# Nanobody variants against a Reticulomyxa filosa SAM domain-containing protein

Target, the SAM domain-containing protein (possibly a single domain of it): MAEDPGKQEIRSFLKILRPMYVGRILDWLYDYYECDDMESVVVISREQWSRIFKEVGLLEGQQVKLLNALNELRIKKDLKPLNIGDFREEGAEKPELNDTNKIK

Starting nanobody, numbered sequentially along the chain: QVQLQESGGGLVQPGGSLRLSCAASGTIIRSNFMGWYRQAPGKERELVASITSKGSIRYAESVEGRFTISRDNVKNTLYLQMNSLKPEDTAMYYCRDFQHDSWGQGTQVTVSS

Backbone model:
């Protein structure tokens, strides 16, 4: 198997989530945002995570679990933790608004 | 601007097959992150299949092994081959380009015995 070690590292981190989300978030991190290791994952912006949460439909409890784990890594690297409350205002207002609304 | 046009929906018996097409204009989809969604009456829209810019393919558990996403770069068209169709696959199916946050208008698939 020739999977890139950085991709495998990211996949392993994401396994704290329910299995249904792991591949979809990995597609966003590795393929779309081109994060090639956990060091690059740790530093992506709040806006990029917000996009991922919305597009994947990550449930709020799963978002909190991911953000807590991410923030442990960010603190170890002397980075400001992401404010979990910032994501609640964007994703928790109404389920239909988090649905794939057709805005053209 | 990006436009996506779905076709290929229709009425089919359980066990049948359909191939959905999504013709794209205003973008070349060869390296776009693309997906197929569906929405049954009274239900939330759900991602059914996706293909990333690097060619990674994912399926919803409910369709894995029965549906195949692909694209034809010559025709600039995304496909969803749907085999072994079941009544619970009945829904409006939508094509989406994640790169441009664009949606098609949808094509209806109805599976009835």
């Amino acid at each position: 198997m020739a999977e890139d070690p950085g991709k495998q590292e990211i996949r392993s981190f994401l396994k704290i989530l329910r299995p249904m989300y792991v591949g979809r978030i990995l597609d966003w991190l590795y393929d779309y945002y081109e994060c090639d290791d956990m060091e690059s994952v740790v530093v992506i912006s709040r806006e990029q995570w917000s996009r991922i949460f919305k597009e994947v439909g990550l449930l709020e409890g799963q978002q909190v679990k991911l953000l807590n784990a991410l923030n442990e890594l960010r603190i170890k690297k002397d980075l400001k933790p992401l404010n979990i409350g910032d994501f609640r205002e964007e994703g928790a207002e109404k389920p239909e608004l988090n649905d794939t609304n057709k805005i053209k | 601007q990006v436009q996506l046009q779905e076709s290929g929906g229709g009425l089919v018996q359980p066990g049948g097959s359909l191939r959905l097409s999504c013709a794209a204009s205003g973008t070349i989809i060869r390296s776009n992150f693309m997906g197929w969604y569906r929405q049954a009456p009274g239900k939330e829209r759900e991602l059914v299949a996706s293909i990333t810019s690097k060619g990674s393919i994912r399926y919803a558990e409910s369709v894995e092994g029965r549906f195949t996403i692909s694209r034809d770069n010559v025709k600039n068209t995304l496909y969803l081959q749907m085999n072994s169709l079941k009544p619970e696959d009945t829904a409006m199916y939508y094509c989406r380009d994640f790169q441009h946050d664009s949606w098609g208008q949808g094509t209806q698939v109805t599976v009835s015995s």

All structures and changes in binding were computed, not measured.

## CDR2 and the target helix bearing Asp27 and Asp31

The first mutant changed the binder's Ser50 to Tyr. The serine had only grazed the target's Asp27. This variant was predicted to bind better than the starting design and became the template, the best design so far and the basis for further swaps. The pose shifted, with Tyr50 lying against Asp27 and hydrogen bonding to it, and the binder's Phe33 also reaching that aspartate. The longer side chain probably carried a hydroxyl across a gap that serine could not span.

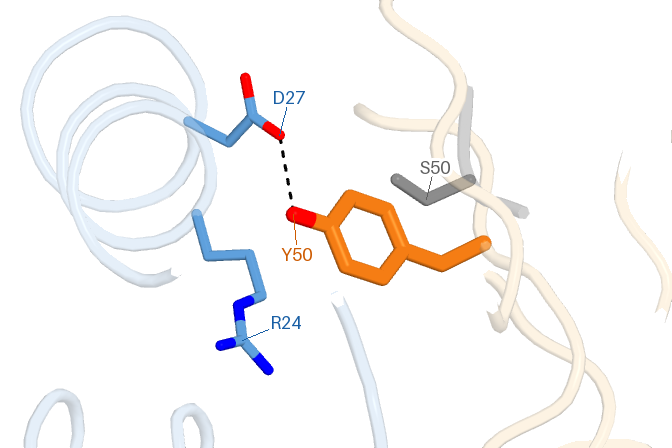
Ser50 to Tyr beside the target's Arg24 and Asp27, with the old side chain in gray, the new one in orange and target residues in blue. The close-ups each come from a single predicted structure, whose polar contacts are dashed; the discussion ignores those that don't recur across predictions.

Next, the binder's Arg58 went to Ile. The arginine had touched the target's Gly23 and Asp27, hydrogen bonding to the glycine's backbone and forming a salt bridge with the aspartate. Predicted binding worsened sharply, and the template stayed. Ile58 hardly reached Arg24 or Asp27, and in the altered pose the binder's Ser56 switched its hydrogen bond from Asp31 to Asp27. Isoleucine apparently gave up the polar contacts without being large enough to supply packing in return.

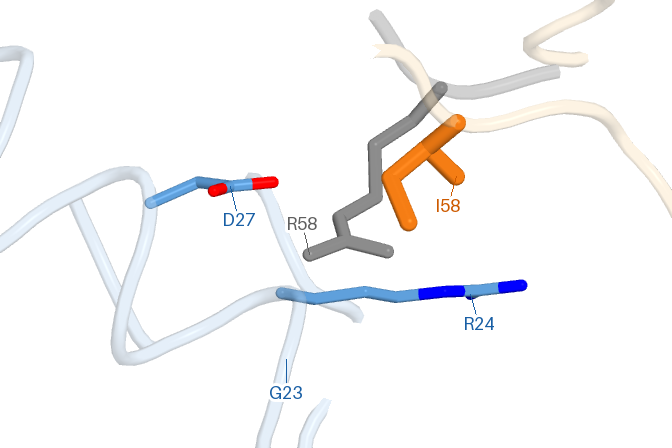
Arg58 to Ile, with the target's Gly23, Arg24 and Asp27.

The binder's Ser56, hydrogen bonded to the target's Asp31, was swapped to Pro. Computed binding went down steeply. Pro56 only brushed Asp27 and Asp31, the pose moved, and the binder's Ser53 lost its bond to the Asp31 backbone. Proline cannot donate a hydrogen bond, and its rigid ring may also have distorted the loop.

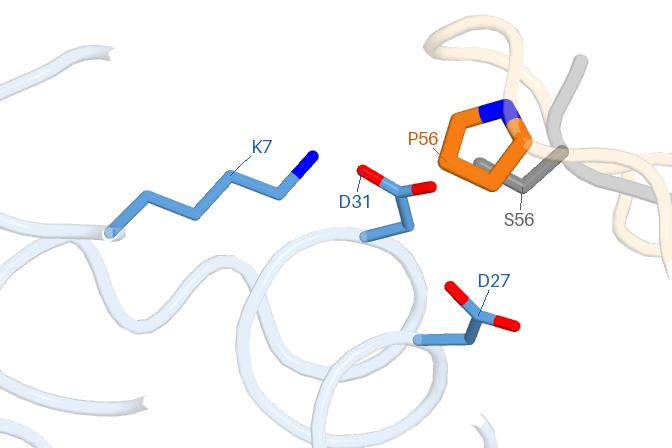
Ser56 to Pro, with the target's Lys7, Asp27 and Asp31.

Changing the binder's Tyr50 to Phe removed the hydroxyl from a side chain that had both pressed against and hydrogen bonded to the target's Asp27. The mutant behaved as a severely compromised binder in the prediction. No reliable pose emerged, so its contacts could not be read. Since the ring was retained, the hydroxyl looked essential to tyrosine's advantage.

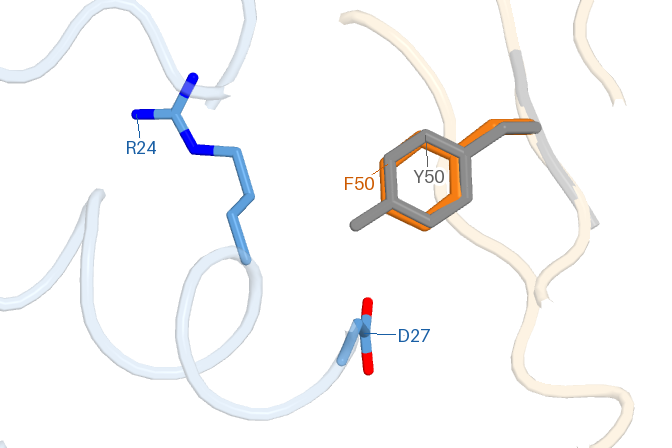
Tyr50 to Phe, laid onto the earlier design's pose, with the target's Arg24 and Asp27.

Another mutant took Tyr50 to Met, placing a flexible chain at the same Asp27 contact. The interface was predicted to bind far worse, and the binder could not be placed with confidence. Like phenylalanine, methionine is hydrophobic and has no good donor to offer a carboxylate, which may explain the shared result.

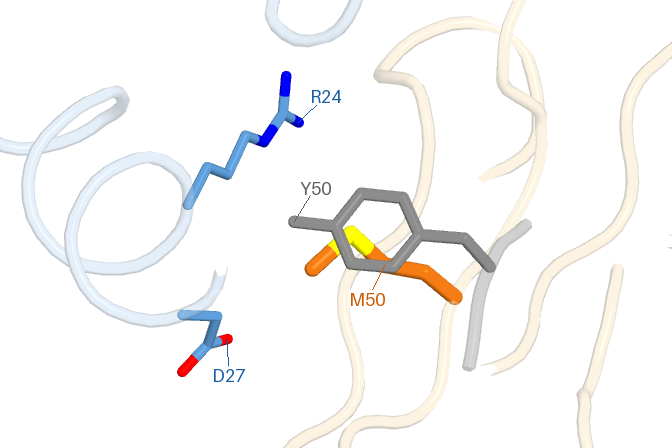
Tyr50 to Met, with the target's Arg24 and Asp27.

The binder's Ser53, whose side chain bonded to the backbone of the target's Asp31, became Ala. This mutant came out likely looser than the template. Ala53 and the binder's Lys54 now bonded to Asp31 through their own backbones, while the bonds from Lys54 to the target's Tyr30 backbone and from Ser56 to Asp31 disappeared. The cost may have come from this rearrangement of the neighbors more than from the missing hydroxyl itself.

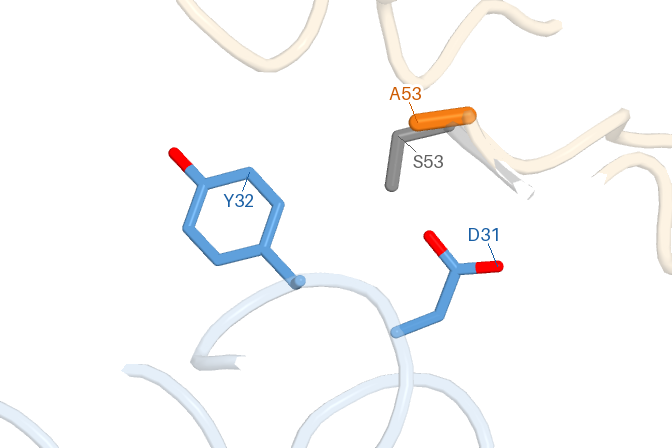
Ser53 to Ala, with the target's Asp31 and Tyr32.

## CDR2 and CDR3 along the target's helical face

One mutant combined the binder swaps Tyr50 to Ile and Phe98 to Tyr. Tyr50 had held the target's Asp27, while Phe98 in CDR3 had rested on Trp28 and bonded through its backbone to Arg51. The variant was predicted to bind much worse, and the template was retained. It yielded no trustworthy pose. Losing the tyrosine could have been enough, so Tyr98 could not be judged separately.

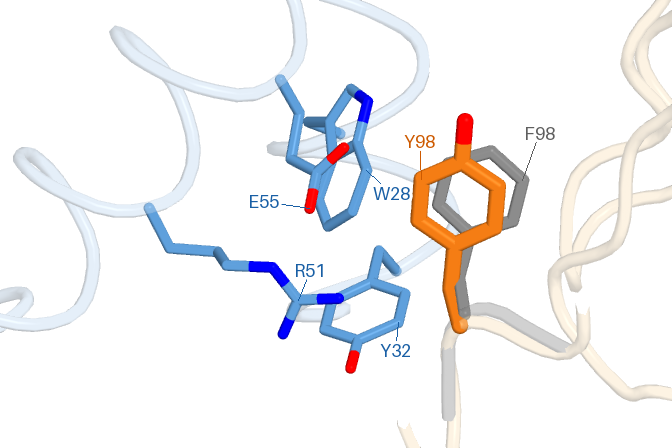
Phe98 to Tyr, laid onto the earlier design's pose, with the target's Trp28, Tyr32, Arg51 and Glu55.

The binder's Lys54 to Arg was paired with Arg58 to Gly. Lys54 had lain against the target's Tyr30 and Asp31 and bonded to the Tyr30 backbone, and Arg58 had engaged Gly23 and Asp27. Modelled binding worsened greatly, with no dependable pose. Stripping the side chain from position 58 was a plausible cause, although the swap at 54 could have contributed.

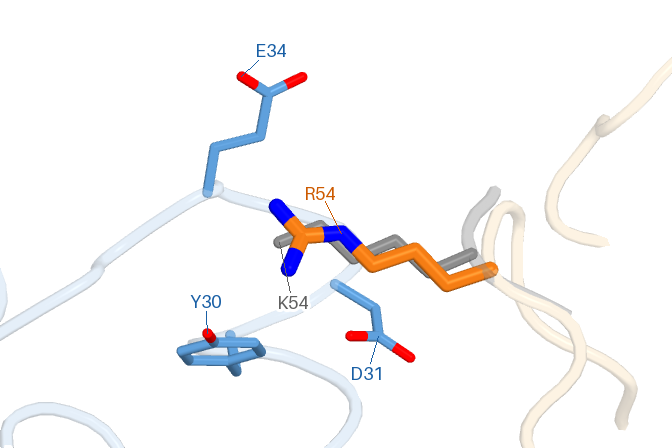
Lys54 to Arg, with the target's Tyr30, Asp31 and Glu34.

The binder's Ser56 to Phe put a large ring where a hydroxyl had bonded to the target's Asp31. Predicted binding dropped a long way. Phe56 merely skimmed Lys7 and Asp31. As the pose shifted, the binder's Ser53 and Lys54 traded their bonds to the target's backbone for bonds from their own backbones to Asp31. The ring seemed to find no surface that could repay the lost serine bond.

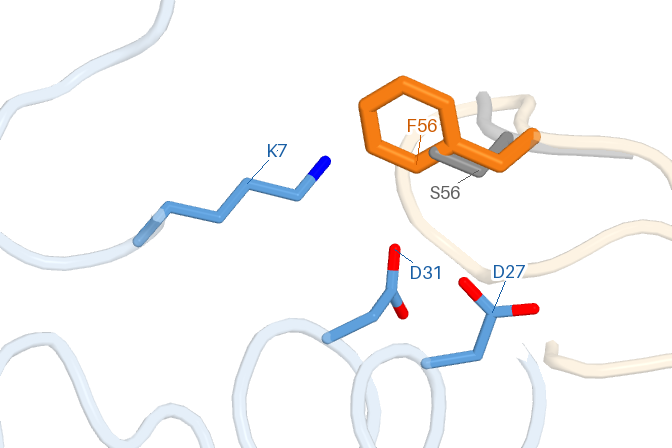
Ser56 to Phe, with the target's Lys7, Asp27 and Asp31.

Ser56 to Lys replaced the same hydrogen bond to Asp31 with a positive charge near the target's aspartates. In the computation this variant was a much poorer binder. Lys56 scarcely met Asp27 or Asp31 and formed no salt bridge, and the binder's Phe33 lost contact with Asp27. Taken with proline and phenylalanine, this suggested that the site needed a short, well-placed donor and that opposite charge alone was insufficient.

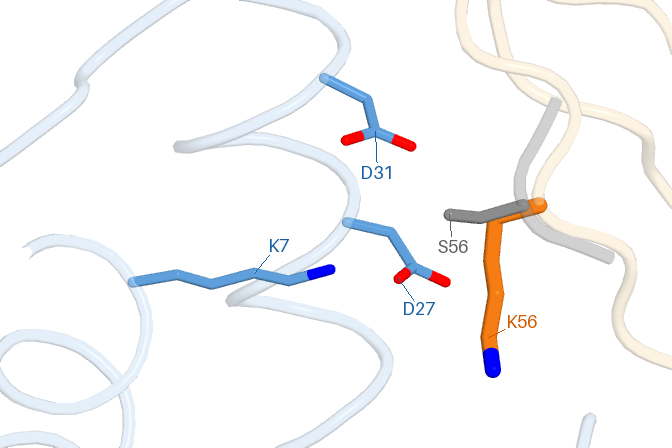
Ser56 to Lys, with the target's Lys7, Asp27 and Asp31.

## CDR3 near the target's Arg51 and Glu55

The binder's Arg96 was swapped to Ser. It had formed a salt bridge with the target's Glu55 while sitting close to the like-charged Arg51. The resulting interface was computed to bind far worse. Ser96 made no lasting contact, and in the shifted pose the binder's Arg58 packed against Arg24 instead of Asp27. The salt bridge was probably worth more than any relief from repulsion.

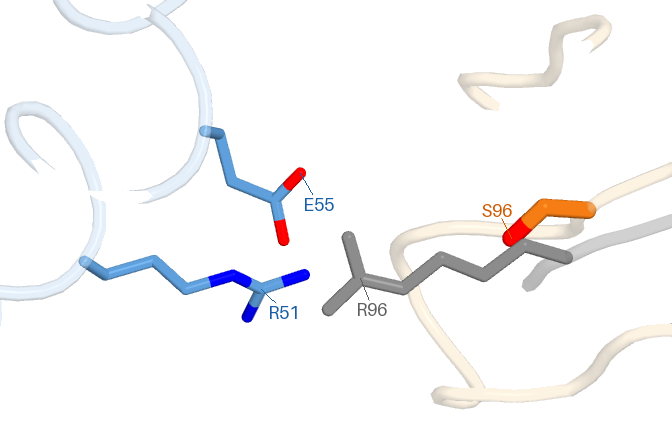
Arg96 to Ser, with the target's Arg51 and Glu55.

The binder's Tyr50 to Gln was tried together with Phe98 to Arg, altering the residues that rested on the target's Asp27 and Trp28, respectively. The prediction was a binder much looser than the template, without a credible pose. Glutamine can donate hydrogen bonds but lacks tyrosine's reach and rigidity, and arginine put a charge where a hydrophobic ring had been. Either swap could have been responsible.

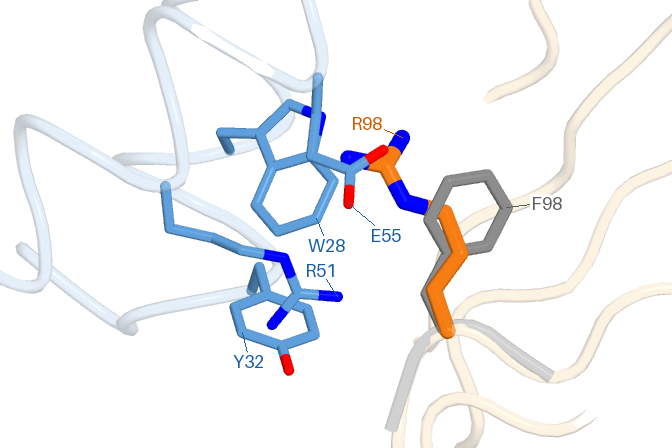
Phe98 to Arg, laid onto the earlier design's pose, with the target's Trp28, Tyr32, Arg51 and Glu55.

Arg96 to Ser was then combined with the binder's Asp101 to Phe. Arg96 had paired with the target's Glu55, whereas Asp101 had no stable contact. The variant was predicted to bind far worse, leaving the template unchanged. Phe101 settled against Arg51, but Ser96 again held nothing. The pose moved, and hydrogen bonds from the binder's Lys54, Ser56 and Phe98 were lost. The new ring apparently could not make up for the missing salt bridge.

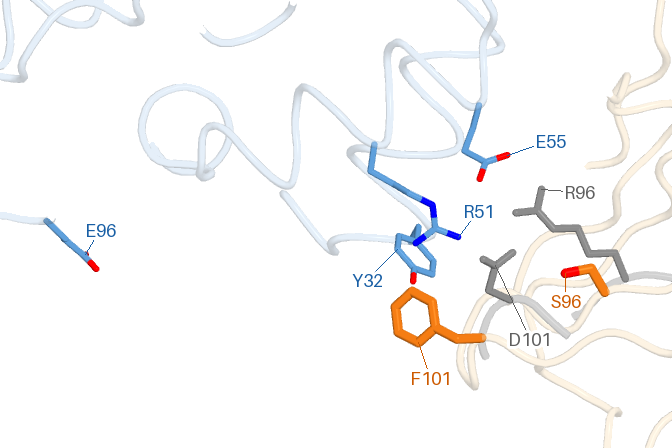
Asp101 to Phe and Arg96 to Ser, with the target's Tyr32, Arg51, Glu55 and Glu96.

## Contacts around the target's Arg24, Trp28 and Tyr32

The binder's Arg58 to Trp exchanged the side chain that bonded to the target's Gly23 backbone and Asp27 for a broad aromatic ring. Predicted binding improved, and this mutant, carrying Tyr50 and Trp58, became the template. The pose adjusted, and Trp58 lay against the target's Arg24. An indole can pack along an arginine and attract its positive charge, which may be why tryptophan compensated for the lost salt bridge when the smaller isoleucine had not.

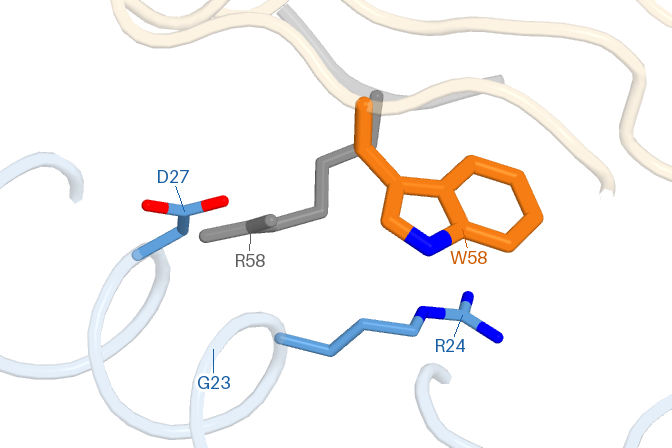
Arg58 to Trp, with the target's Gly23, Arg24 and Asp27.

In this template the binder's Phe98 touched the target's Trp28 and Glu55 and bonded through its backbone to Arg51. When it was swapped to Thr, expected binding went down, so Phe98 stayed. Thr98 kept the backbone bond and the Trp28 contact but no longer packed against Glu55, and the shifted pose cost the binder's Ser53 its bond to the Asp31 backbone. The smaller side chain probably filled the site less well.

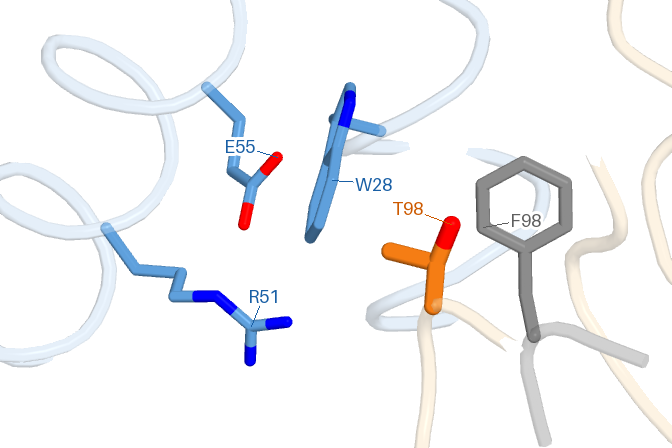
Phe98 to Thr, with the target's Trp28, Arg51 and Glu55.

The binder's Phe33 to Met, in CDR1, came together with Ser53 to Leu. Phe33 had rested on the target's Trp28 and Tyr32, and Ser53 had bonded to the Asp31 backbone. The variant behaved as an improved binder in the prediction, and both swaps were kept. Met33 covered the same aromatic pair, while Leu53 had no persistent contact. Elsewhere on the binder, Asn32 gained packing and a hydrogen bond with the target's Tyr32, through that residue's backbone in the case of the bond, Ser56 added a bond to Asp27, and Thr52 stopped packing on Asp27. The neighbors' new contacts may explain the gain, but neither swap could be credited alone. The Ser53 hydroxyl was dispensable in this combination.

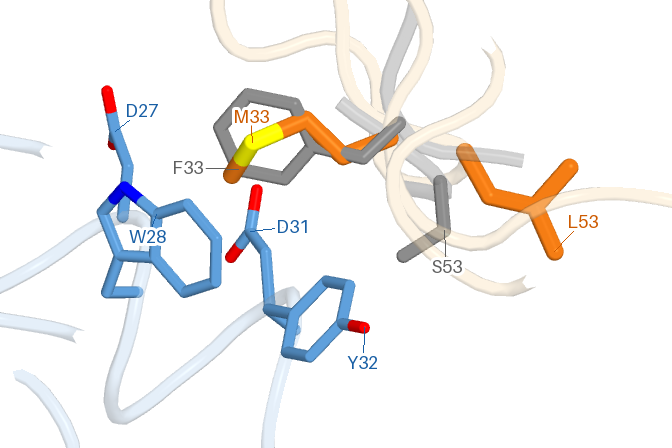
Phe33 to Met and Ser53 to Leu, with the target's Asp27, Trp28, Asp31 and Tyr32.

## The resulting complex

That mutant was the best design overall, carrying Phe33 to Met, Ser50 to Tyr, Ser53 to Leu and Arg58 to Trp. It was predicted to bind far better than the starting nanobody, with a confidently modelled interface.

Final sequence: QVQLQESGGGLVQPGGSLRLSCAASGTIIRSNMMGWYRQAPGKERELVAYITLKGSIWYAESVEGRFTISRDNVKNTLYLQMNSLKPEDTAMYYCRDFQHDSWGQGTQVTVSS

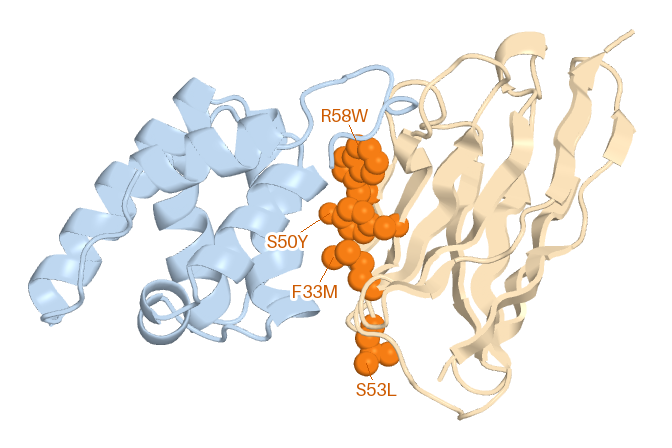
The whole final complex, with the target in pale blue, the binder in pale orange and the side chains that differ from the start as orange spheres.

## What the target wants from a binder

The predictions favored precisely placed hydrogen bond donors facing the target's Asp27 and Asp31: a tyrosine with its hydroxyl at binder position 50 and a small serine at 56. The binder's Thr52 and Lys54 also held Asp31 in the final model, though neither was tested alone. At 58, a broad aromatic against the target's Arg24 was preferred even to a salt-bridging arginine.

The target's Trp28 and Tyr32 were covered by hydrophobic side chains, with Phe favored over Thr at binder position 98, and Met at 33 favored when paired with Leu53. Its Glu55 called for the long, positive Arg96, despite the nearby Arg51, which the binder's Asp101 met with a salt bridge in the final model.

The predictions argued against purely hydrophobic residues at 50, proline or large side chains at 56, isoleucine at 58, alanine at 53, and shrinking Arg96 or Phe98.